Reworking a nanobody against Sigma-70 region 4

The target is region 4 of Sigma-70 from Bacillota.

Target sequence: MDQIGDNNDDRNRLDEIALKEAIIGLDYREKNILKLCFFRGKTQVEVAQKIGISQAQVSRLEKGALRKIKKAL

Starting nanobody, numbered sequentially along the chain: EVQLVESGGGLVQPGGSLRLSCAASGFEIEYAWLSWVRQAPGKGLEWIGRIDDEGGTKYNPSLKSLVTISRDNSKNTLYLQMNSLRAEDTATYYCAREDYDDPGAFDIWGQGTTVTVSS

Predicted structure:
Amino acid sequence: MDQIGDNNDDRNRLDEIALKEAIIGLDYREKNILKLCFFRGKTQVEVAQKIGISQAQVSRLEKGALRKIKKAL
Amino acid sequence: EVQLVESGGGLVQPGGSLRLSCAASGFEIEYAWLSWVRQAPGKGLEWIGRIDDEGGTKYNPSLKSLVTISRDNSKNTLYLQMNSLRAEDTATYYCAREDYDDPGAFDIWGQGTTVTVSS
């Protein structure tokens, strides 16, 4: 009965929910940075060009977003 | 270089309608929060509304029935539709991009387009 194997699925769903909640708590700017850098594989230079901000701003926002996610997990 | 350029202003009669455009270059509007702001002669700035990065809109409650904000990401262009115009809507209309570092502030402004509502 417990072997219907939901431990890994339930843990994965909870981890996904916790990650999703952490991302939802981010400002839209931080979300856009993470989406482009990590989910769409763009370099920080490419992200800066798409958003129209400096690479330094992209770096700061990415670092801040990762810190917020780390704290929420 | 990032730029916003408004167009479509002009003379319109009371009760008329007008659509303003805001062409963006140097960034993709899909990742920005963009606002329309107006300034009547001799008055301060009045925020009209914004469109967020997901296409959601929010309006100044006093103008909500008058205006509609939309965008076309493929043309990298923001729009303001204005209806039932009155003389008090005479103003210079600007589009502006919300600053990625300072929420609620604007880092890029267009030059503005002038709308005159007069009979």

The structures here are predictions, and every binding outcome is computed from them rather than measured.

Trial 1 makes the swaps W33L, E98F, Y100E and D101W, and the predicted effect on binding is strongly unfavorable. In the starting design, our baseline, CDR3 residue Y100 nestles among target Y28, R29, I51, I53 and L61, while D101 pairs with target R60. Binder W33 and E98 both sit by target Y28. A charged glutamate probably suits the largely hydrophobic site around position 100 poorly, but the variant has no reliable pose, and any of the swaps could contribute.

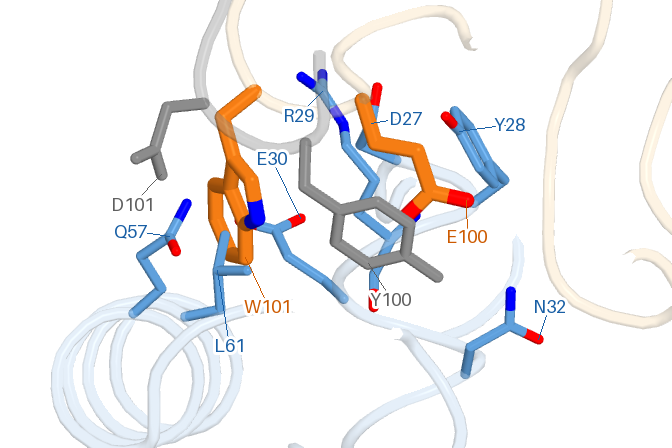
Y100E and D101W laid onto the earlier pose, with old side chains gray, new ones orange and target residues, including Y28, R29 and Q57, blue. Only one of the repeated predictions is pictured each time, with dashes for its possible hydrogen bonds; only those that persist from model to model count as bonds in the text.

Trial 2 tries Y31I and W33I in CDR1, and predicted affinity falls sharply. Binder Y31 normally lies against target N32, L36 and I51, and W33 against target Y28. Isoleucine keeps the hydrophobic character but lacks a broad ring. That change of shape may matter, though no dependable complex emerges to show where.

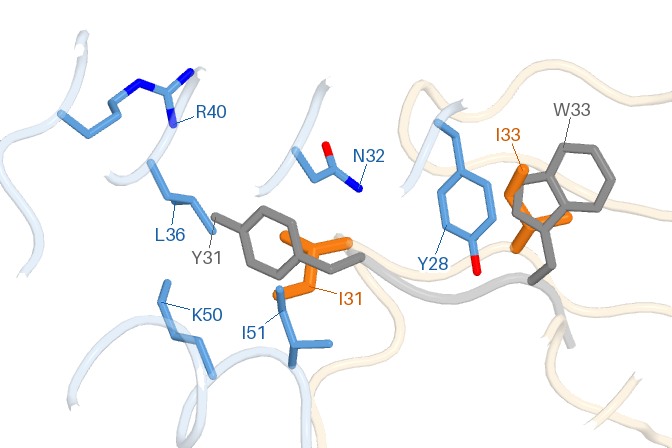
Y31I and W33I with target Y28, N32, L36 and I51.

Trial 3, E28W with Y100E, is modelled as a large regression from the baseline. Binder E28, in CDR1, holds target K50 through a salt bridge and a backbone-to-backbone hydrogen bond. Tryptophan cannot supply that charge, and position 100 again loses its ring. With the variant's placement uncertain, either loss is a plausible cause.

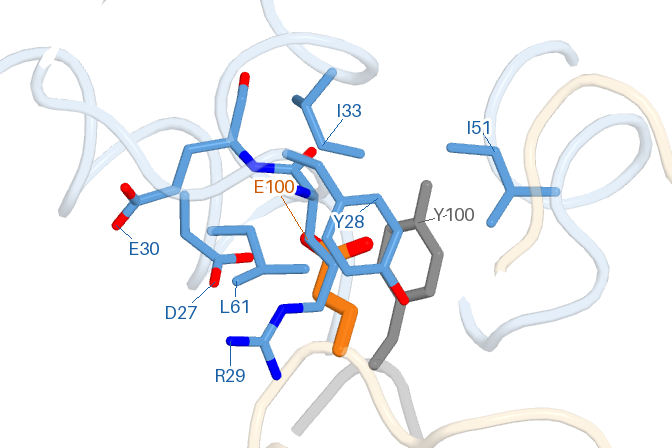
Y100E laid onto the earlier pose, with target Y28, R29, I51 and L61.

Trial 4 combines E30R, Y31A, W33L and D101G, with a strongly unfavorable computed effect. Binder E30 has no lasting contact to lose. The other swaps cut back the nanobody's side chains facing target L36, Y28 and Q57, respectively. Lost packing is a reasonable guess, but the prediction settles on no clear pose.

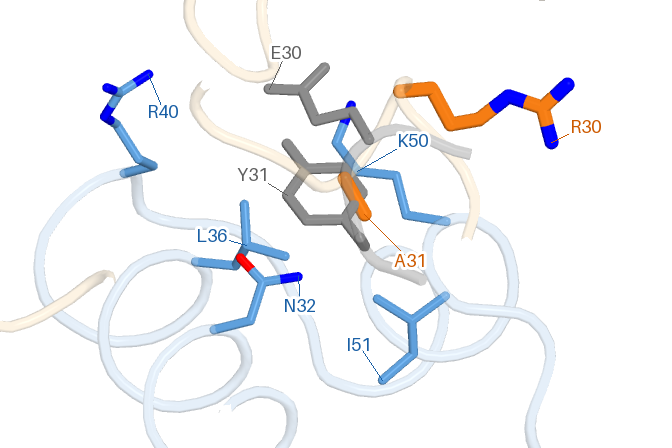
Y31A and E30R with target N32, L36, R40 and I51.

With I29L, G56S, D99S and Y100F in trial 5, expected affinity falls. Binder I29 and G56 make no steady contact, and D99 only grazes target R29. Phenylalanine lacks the hydroxyl with which Y100 hydrogen bonds to target N32, making it a natural suspect, although the swaps are not separated and the pose is unreliable.

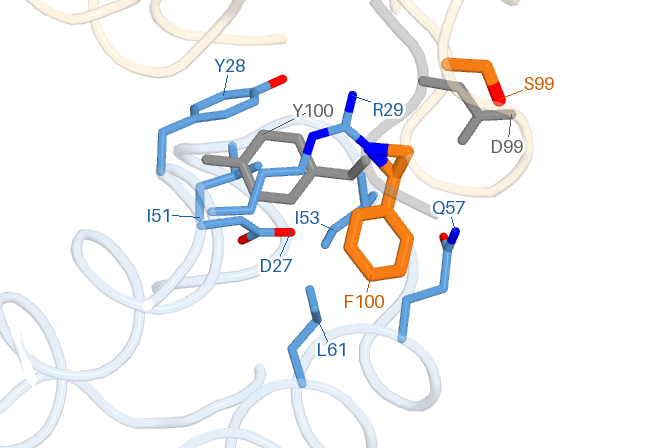
Y100F and D99S with target Y28, R29, I51 and I53.

Trial 6, A32S with D99S, is a predicted improvement on the baseline. Binder S32 in CDR1 now brushes target I51, where alanine had no steady contact, and S99 in CDR3 brushes target Y28 as well as R29. Such light touches do not explain the gain; the serines may instead influence loop shape. Both swaps enter the baseline.

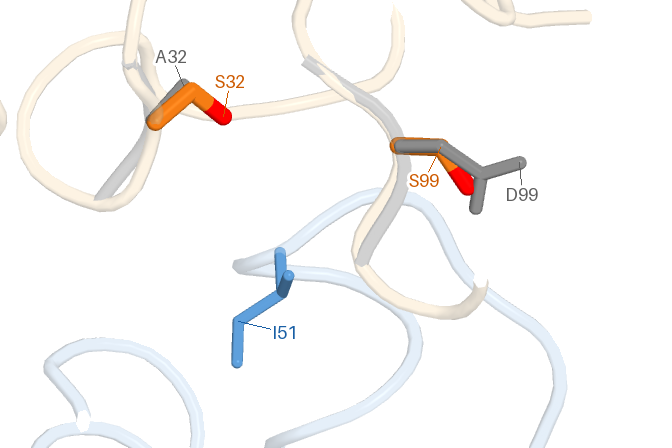
D99S and A32S with target I51.

Trial 7 introduces Y100W and D101H, and the modelled effect is unfavorable. The larger W100 reaches target I33 but gives up packing with target Y28 and the hydrogen bond to N32. Binder H101 only skims target Q57 and has no salt bridge to R60. Binder Y31 also loses its backbone hydrogen bond to target N32 and its contact with I51, suggesting that the disturbance spreads to CDR1.

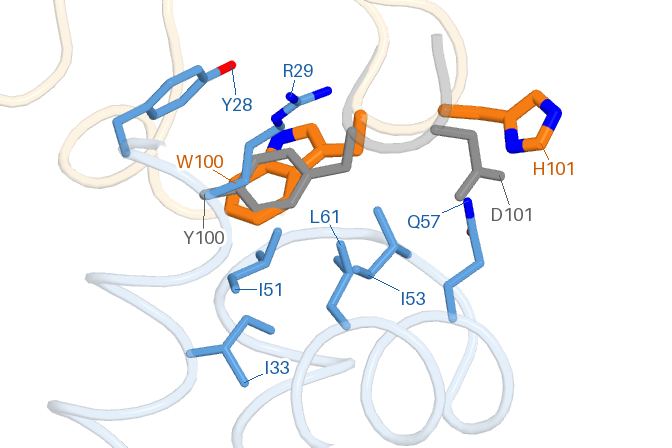
Y100W and D101H with target Y28, R29, I33 and Q57.

For Y100W with P103E in trial 8, predicted affinity drops. Binder W100 again trades target Y28 for I33, now without any hydrogen bond, and binder Y31 suffers the same losses. In CDR3, P103 had rested against target R29, whereas E103 sits near target D27, where the like charges may repel.

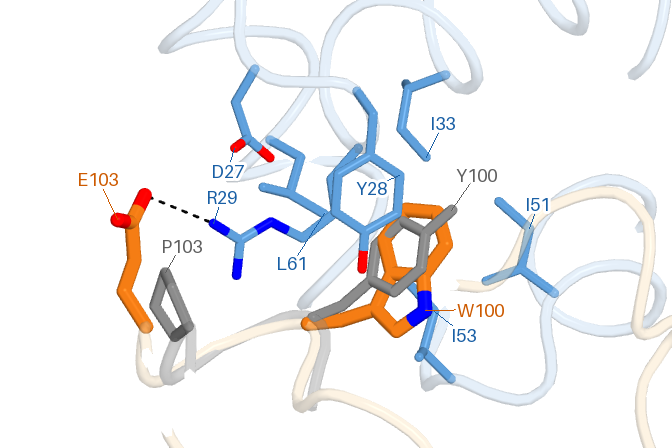
Y100W and P103E with target D27, Y28, R29 and I33.

Trial 9 brings G56S, K58N, P103K and G104K, a computed regression. None of the new side chains, in CDR2 or CDR3, engages the target steadily, and the proline's contact with target R29 is gone. Binder Y31 also lets go of target I51, and binder D101 of target Q57. Replacing proline and glycine may alter the loop backbone enough to move these unchanged residues.

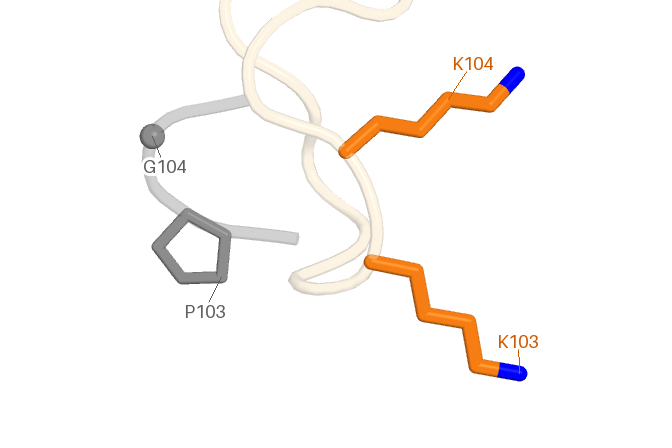
P103K and G104K with the old binder laid onto the new pose and no target residue close enough to draw.

Trial 10 tests E28T, S32A, Y100F and P103K, and the predicted effect is strongly unfavorable. This set removes the charge that pairs with target K50, the hydroxyl that bonds to target N32 and the proline beside target R29, and it undoes one of the adopted serines. No trustworthy pose results, and the blame cannot be divided.

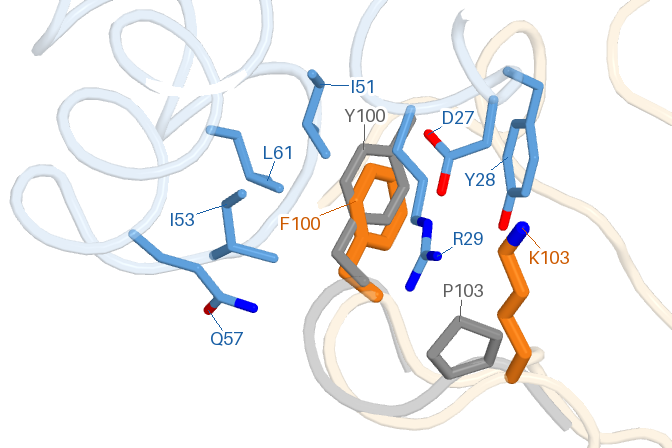
Y100F and P103K with target D27, Y28, R29 and I51.

With G56S, K58N, Y100F and P103K in trial 11, modelled affinity falls. The CDR2 swaps again make no steady contact. Binder F100 keeps most of the tyrosine's packing but loses target Y28 and the bond to N32, and binder Y31 loses its own bond to that asparagine. Binder K103 forms a salt bridge with target D27, but it also lies close to the target's positive R29, which may offset the benefit.

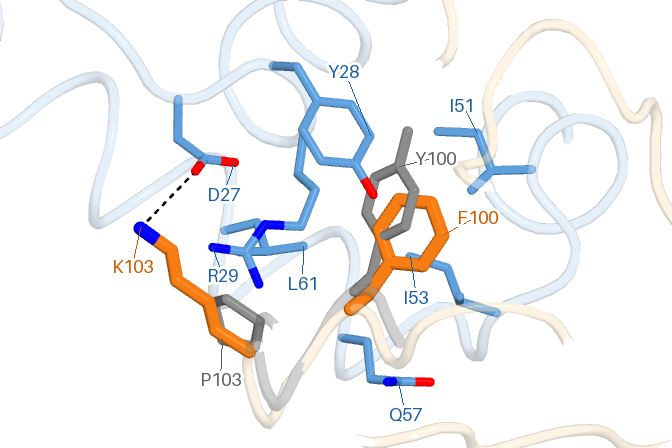
Y100F and P103K with target D27, R29, I53 and L61.

Trial 12, G26L with D101H, gives essentially no predicted change, so the baseline stays. In CDR1, L26 only grazes target Q49 and G52, as glycine did. Binder H101 gives up the aspartate's hydrogen bond to target Q57 and salt bridge to R60. Those bonds therefore look dispensable, unless the leucine is compensating.

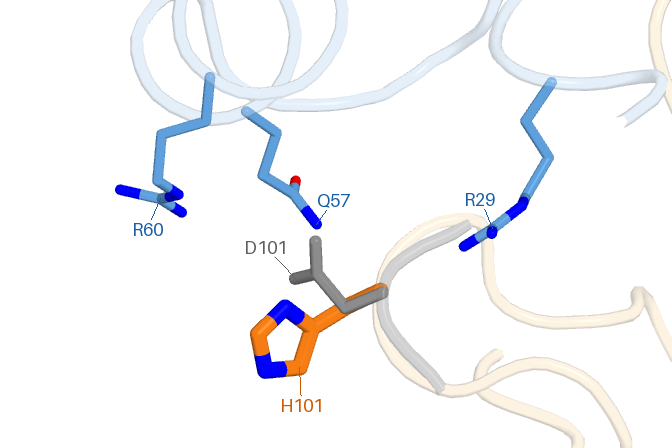
D101H with target R29, Q57 and R60.

Trial 13 pairs G26L with W33V, and the computed effect is favorable. Binder L26 remains peripheral, while the much smaller V33 still packs against target Y28. New contacts appear elsewhere: binder E98 hydrogen bonds to target Y28, binder F27 meets target G52, and binder Y100 reaches target I33. Removing the bulky tryptophan may let the loops settle closer, though W33V is never tested alone. Both swaps join the baseline.

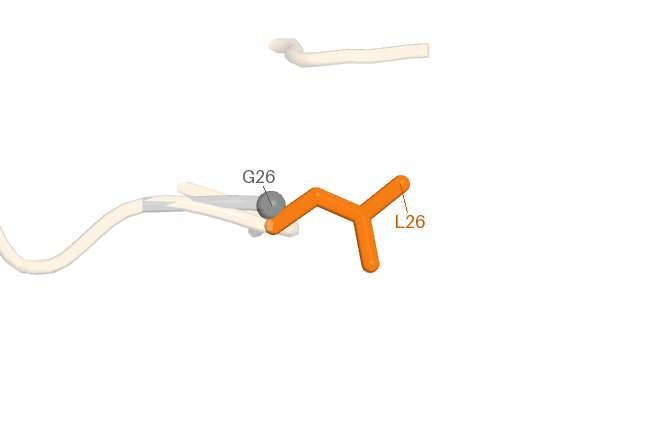
G26L, with no target residue near enough to draw.

Trial 14 applies Y100W and D101H to this baseline, and expected affinity falls. Binder W100 gains a backbone hydrogen bond to target Q57 but loses the tyrosine's packing with target Y28 and its bonds to R29 and N32. Binder H101 makes only glancing contacts. CDR1 loosens too, with F27 leaving target G52 and Y31 losing its bond to target N32 and its contact with I51.

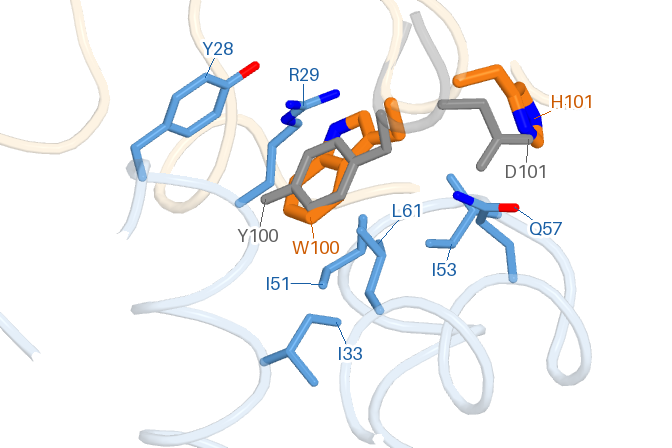
Y100W and D101H with target Y28, I33, I51 and Q57.

Trial 15, F27M with Y100L, is a large predicted regression. Binder F27 had rested on target G52, and Y100 had spanned the hydrophobic site from target Y28 to L61. Both replacements are nonpolar, yet no convincing pose forms, which suggests that hydrophobicity cannot stand in for a ring at one or both positions.

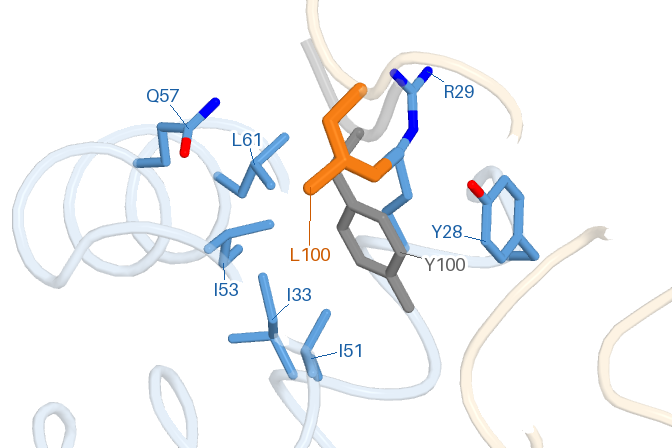
Y100L with target Y28, I33, I51, I53 and L61.

Trial 16 combines Y100W, D101H, P103E and A105G, and the predicted effect is favorable. This time W100 keeps target Y28 along with R29, I33, I51, I53 and L61, and makes a backbone hydrogen bond to target Q57, against which H101 packs. Binder Y31 keeps its contacts, F27 gains packing with target I51, and S99 gains a backbone hydrogen bond to target R29. All four swaps go into the baseline.

Only P103E and A105G separate this variant from trial 14, yet neither new residue touches the target steadily. The likely inference is that together they give CDR3 the freedom to seat the tryptophan without dislodging CDR1. P103E accompanies Y100W without success in trial 8, but on a different baseline, so the glycine cannot take sole credit.

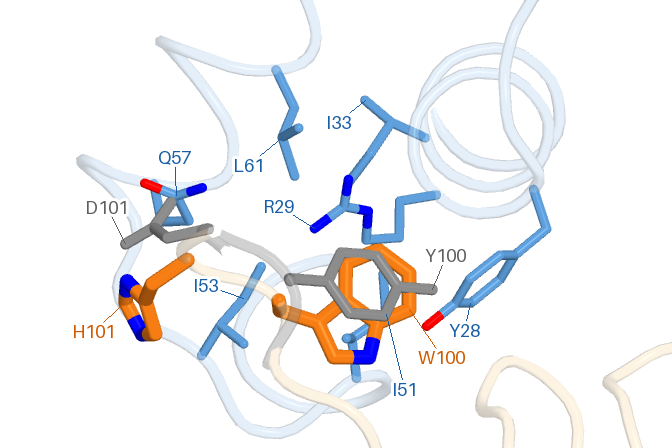
Y100W and D101H with target Y28, R29, I51 and Q57.

For E98I with H101D in trial 17, predicted affinity falls sharply. Isoleucine cannot make the hydrogen bond from binder E98 to target Y28 and hardly reaches that ring, and binder Y31 loses target I51. The restored D101 hydrogen bonds to target Q57 and R29, and binder D53 and E54 gain salt bridges to target K31, but these do not make up the difference. Since aspartate at 101 serves in earlier baselines, E98I is the likelier cause, though it is not isolated.

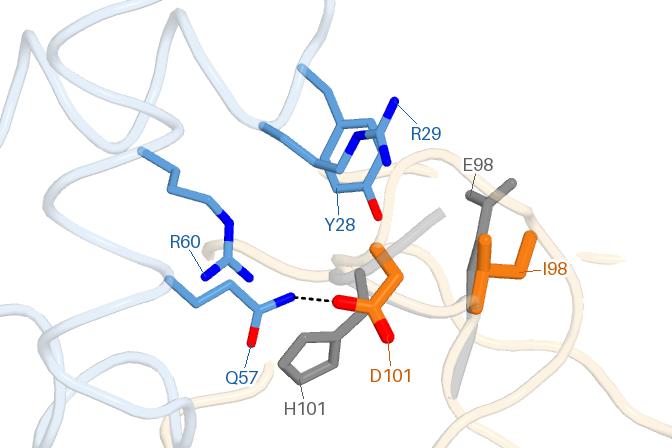
H101D and E98I with target Y28, R29, Q57 and R60.

The best design overall comes from trial 16. It carries G26L, A32S, W33V, D99S, Y100W, D101H, P103E and A105G, has a confidently modelled interface, and is predicted to bind far better than the starting nanobody.

Final sequence: EVQLVESGGGLVQPGGSLRLSCAASLFEIEYSVLSWVRQAPGKGLEWIGRIDDEGGTKYNPSLKSLVTISRDNSKNTLYLQMNSLRAEDTATYYCARESWHDEGGFDIWGQGTTVTVSS

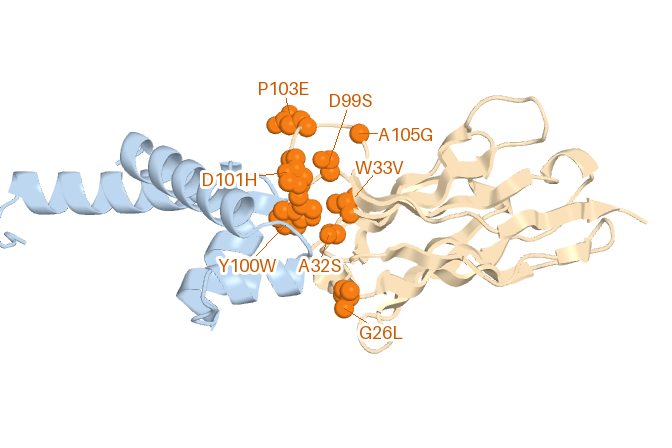
The whole final complex, with the target pale blue, the binder pale orange and side chains that differ from the start as orange spheres.

Against this target, the predictions favor a large aromatic at binder position 100 that covers target I33, I51, I53 and L61 while staying against Y28 and R29. Tyrosine does this, and tryptophan does so only in the design that also has H101, E103 and G105. Target Y28 is further held by binder V33, D53 and a hydrogen-bonding glutamate at 98. The favored designs also keep binder Y31 against target N32, L36 and I51, an acidic side chain at binder position 28 for target K50, and binder R97 bonded to the backbone of target I51 and G52. Position 101 can take aspartate or histidine, depending on its surroundings.

The predictions disfavor the variants with glutamate, leucine or phenylalanine at 100, a hydrophobic residue at 98 or lysine at 103, although each of these comes with other swaps. Every variant that replaces binder Y31 or loosens its contacts is also predicted to bind less well, even when it gains a salt bridge elsewhere.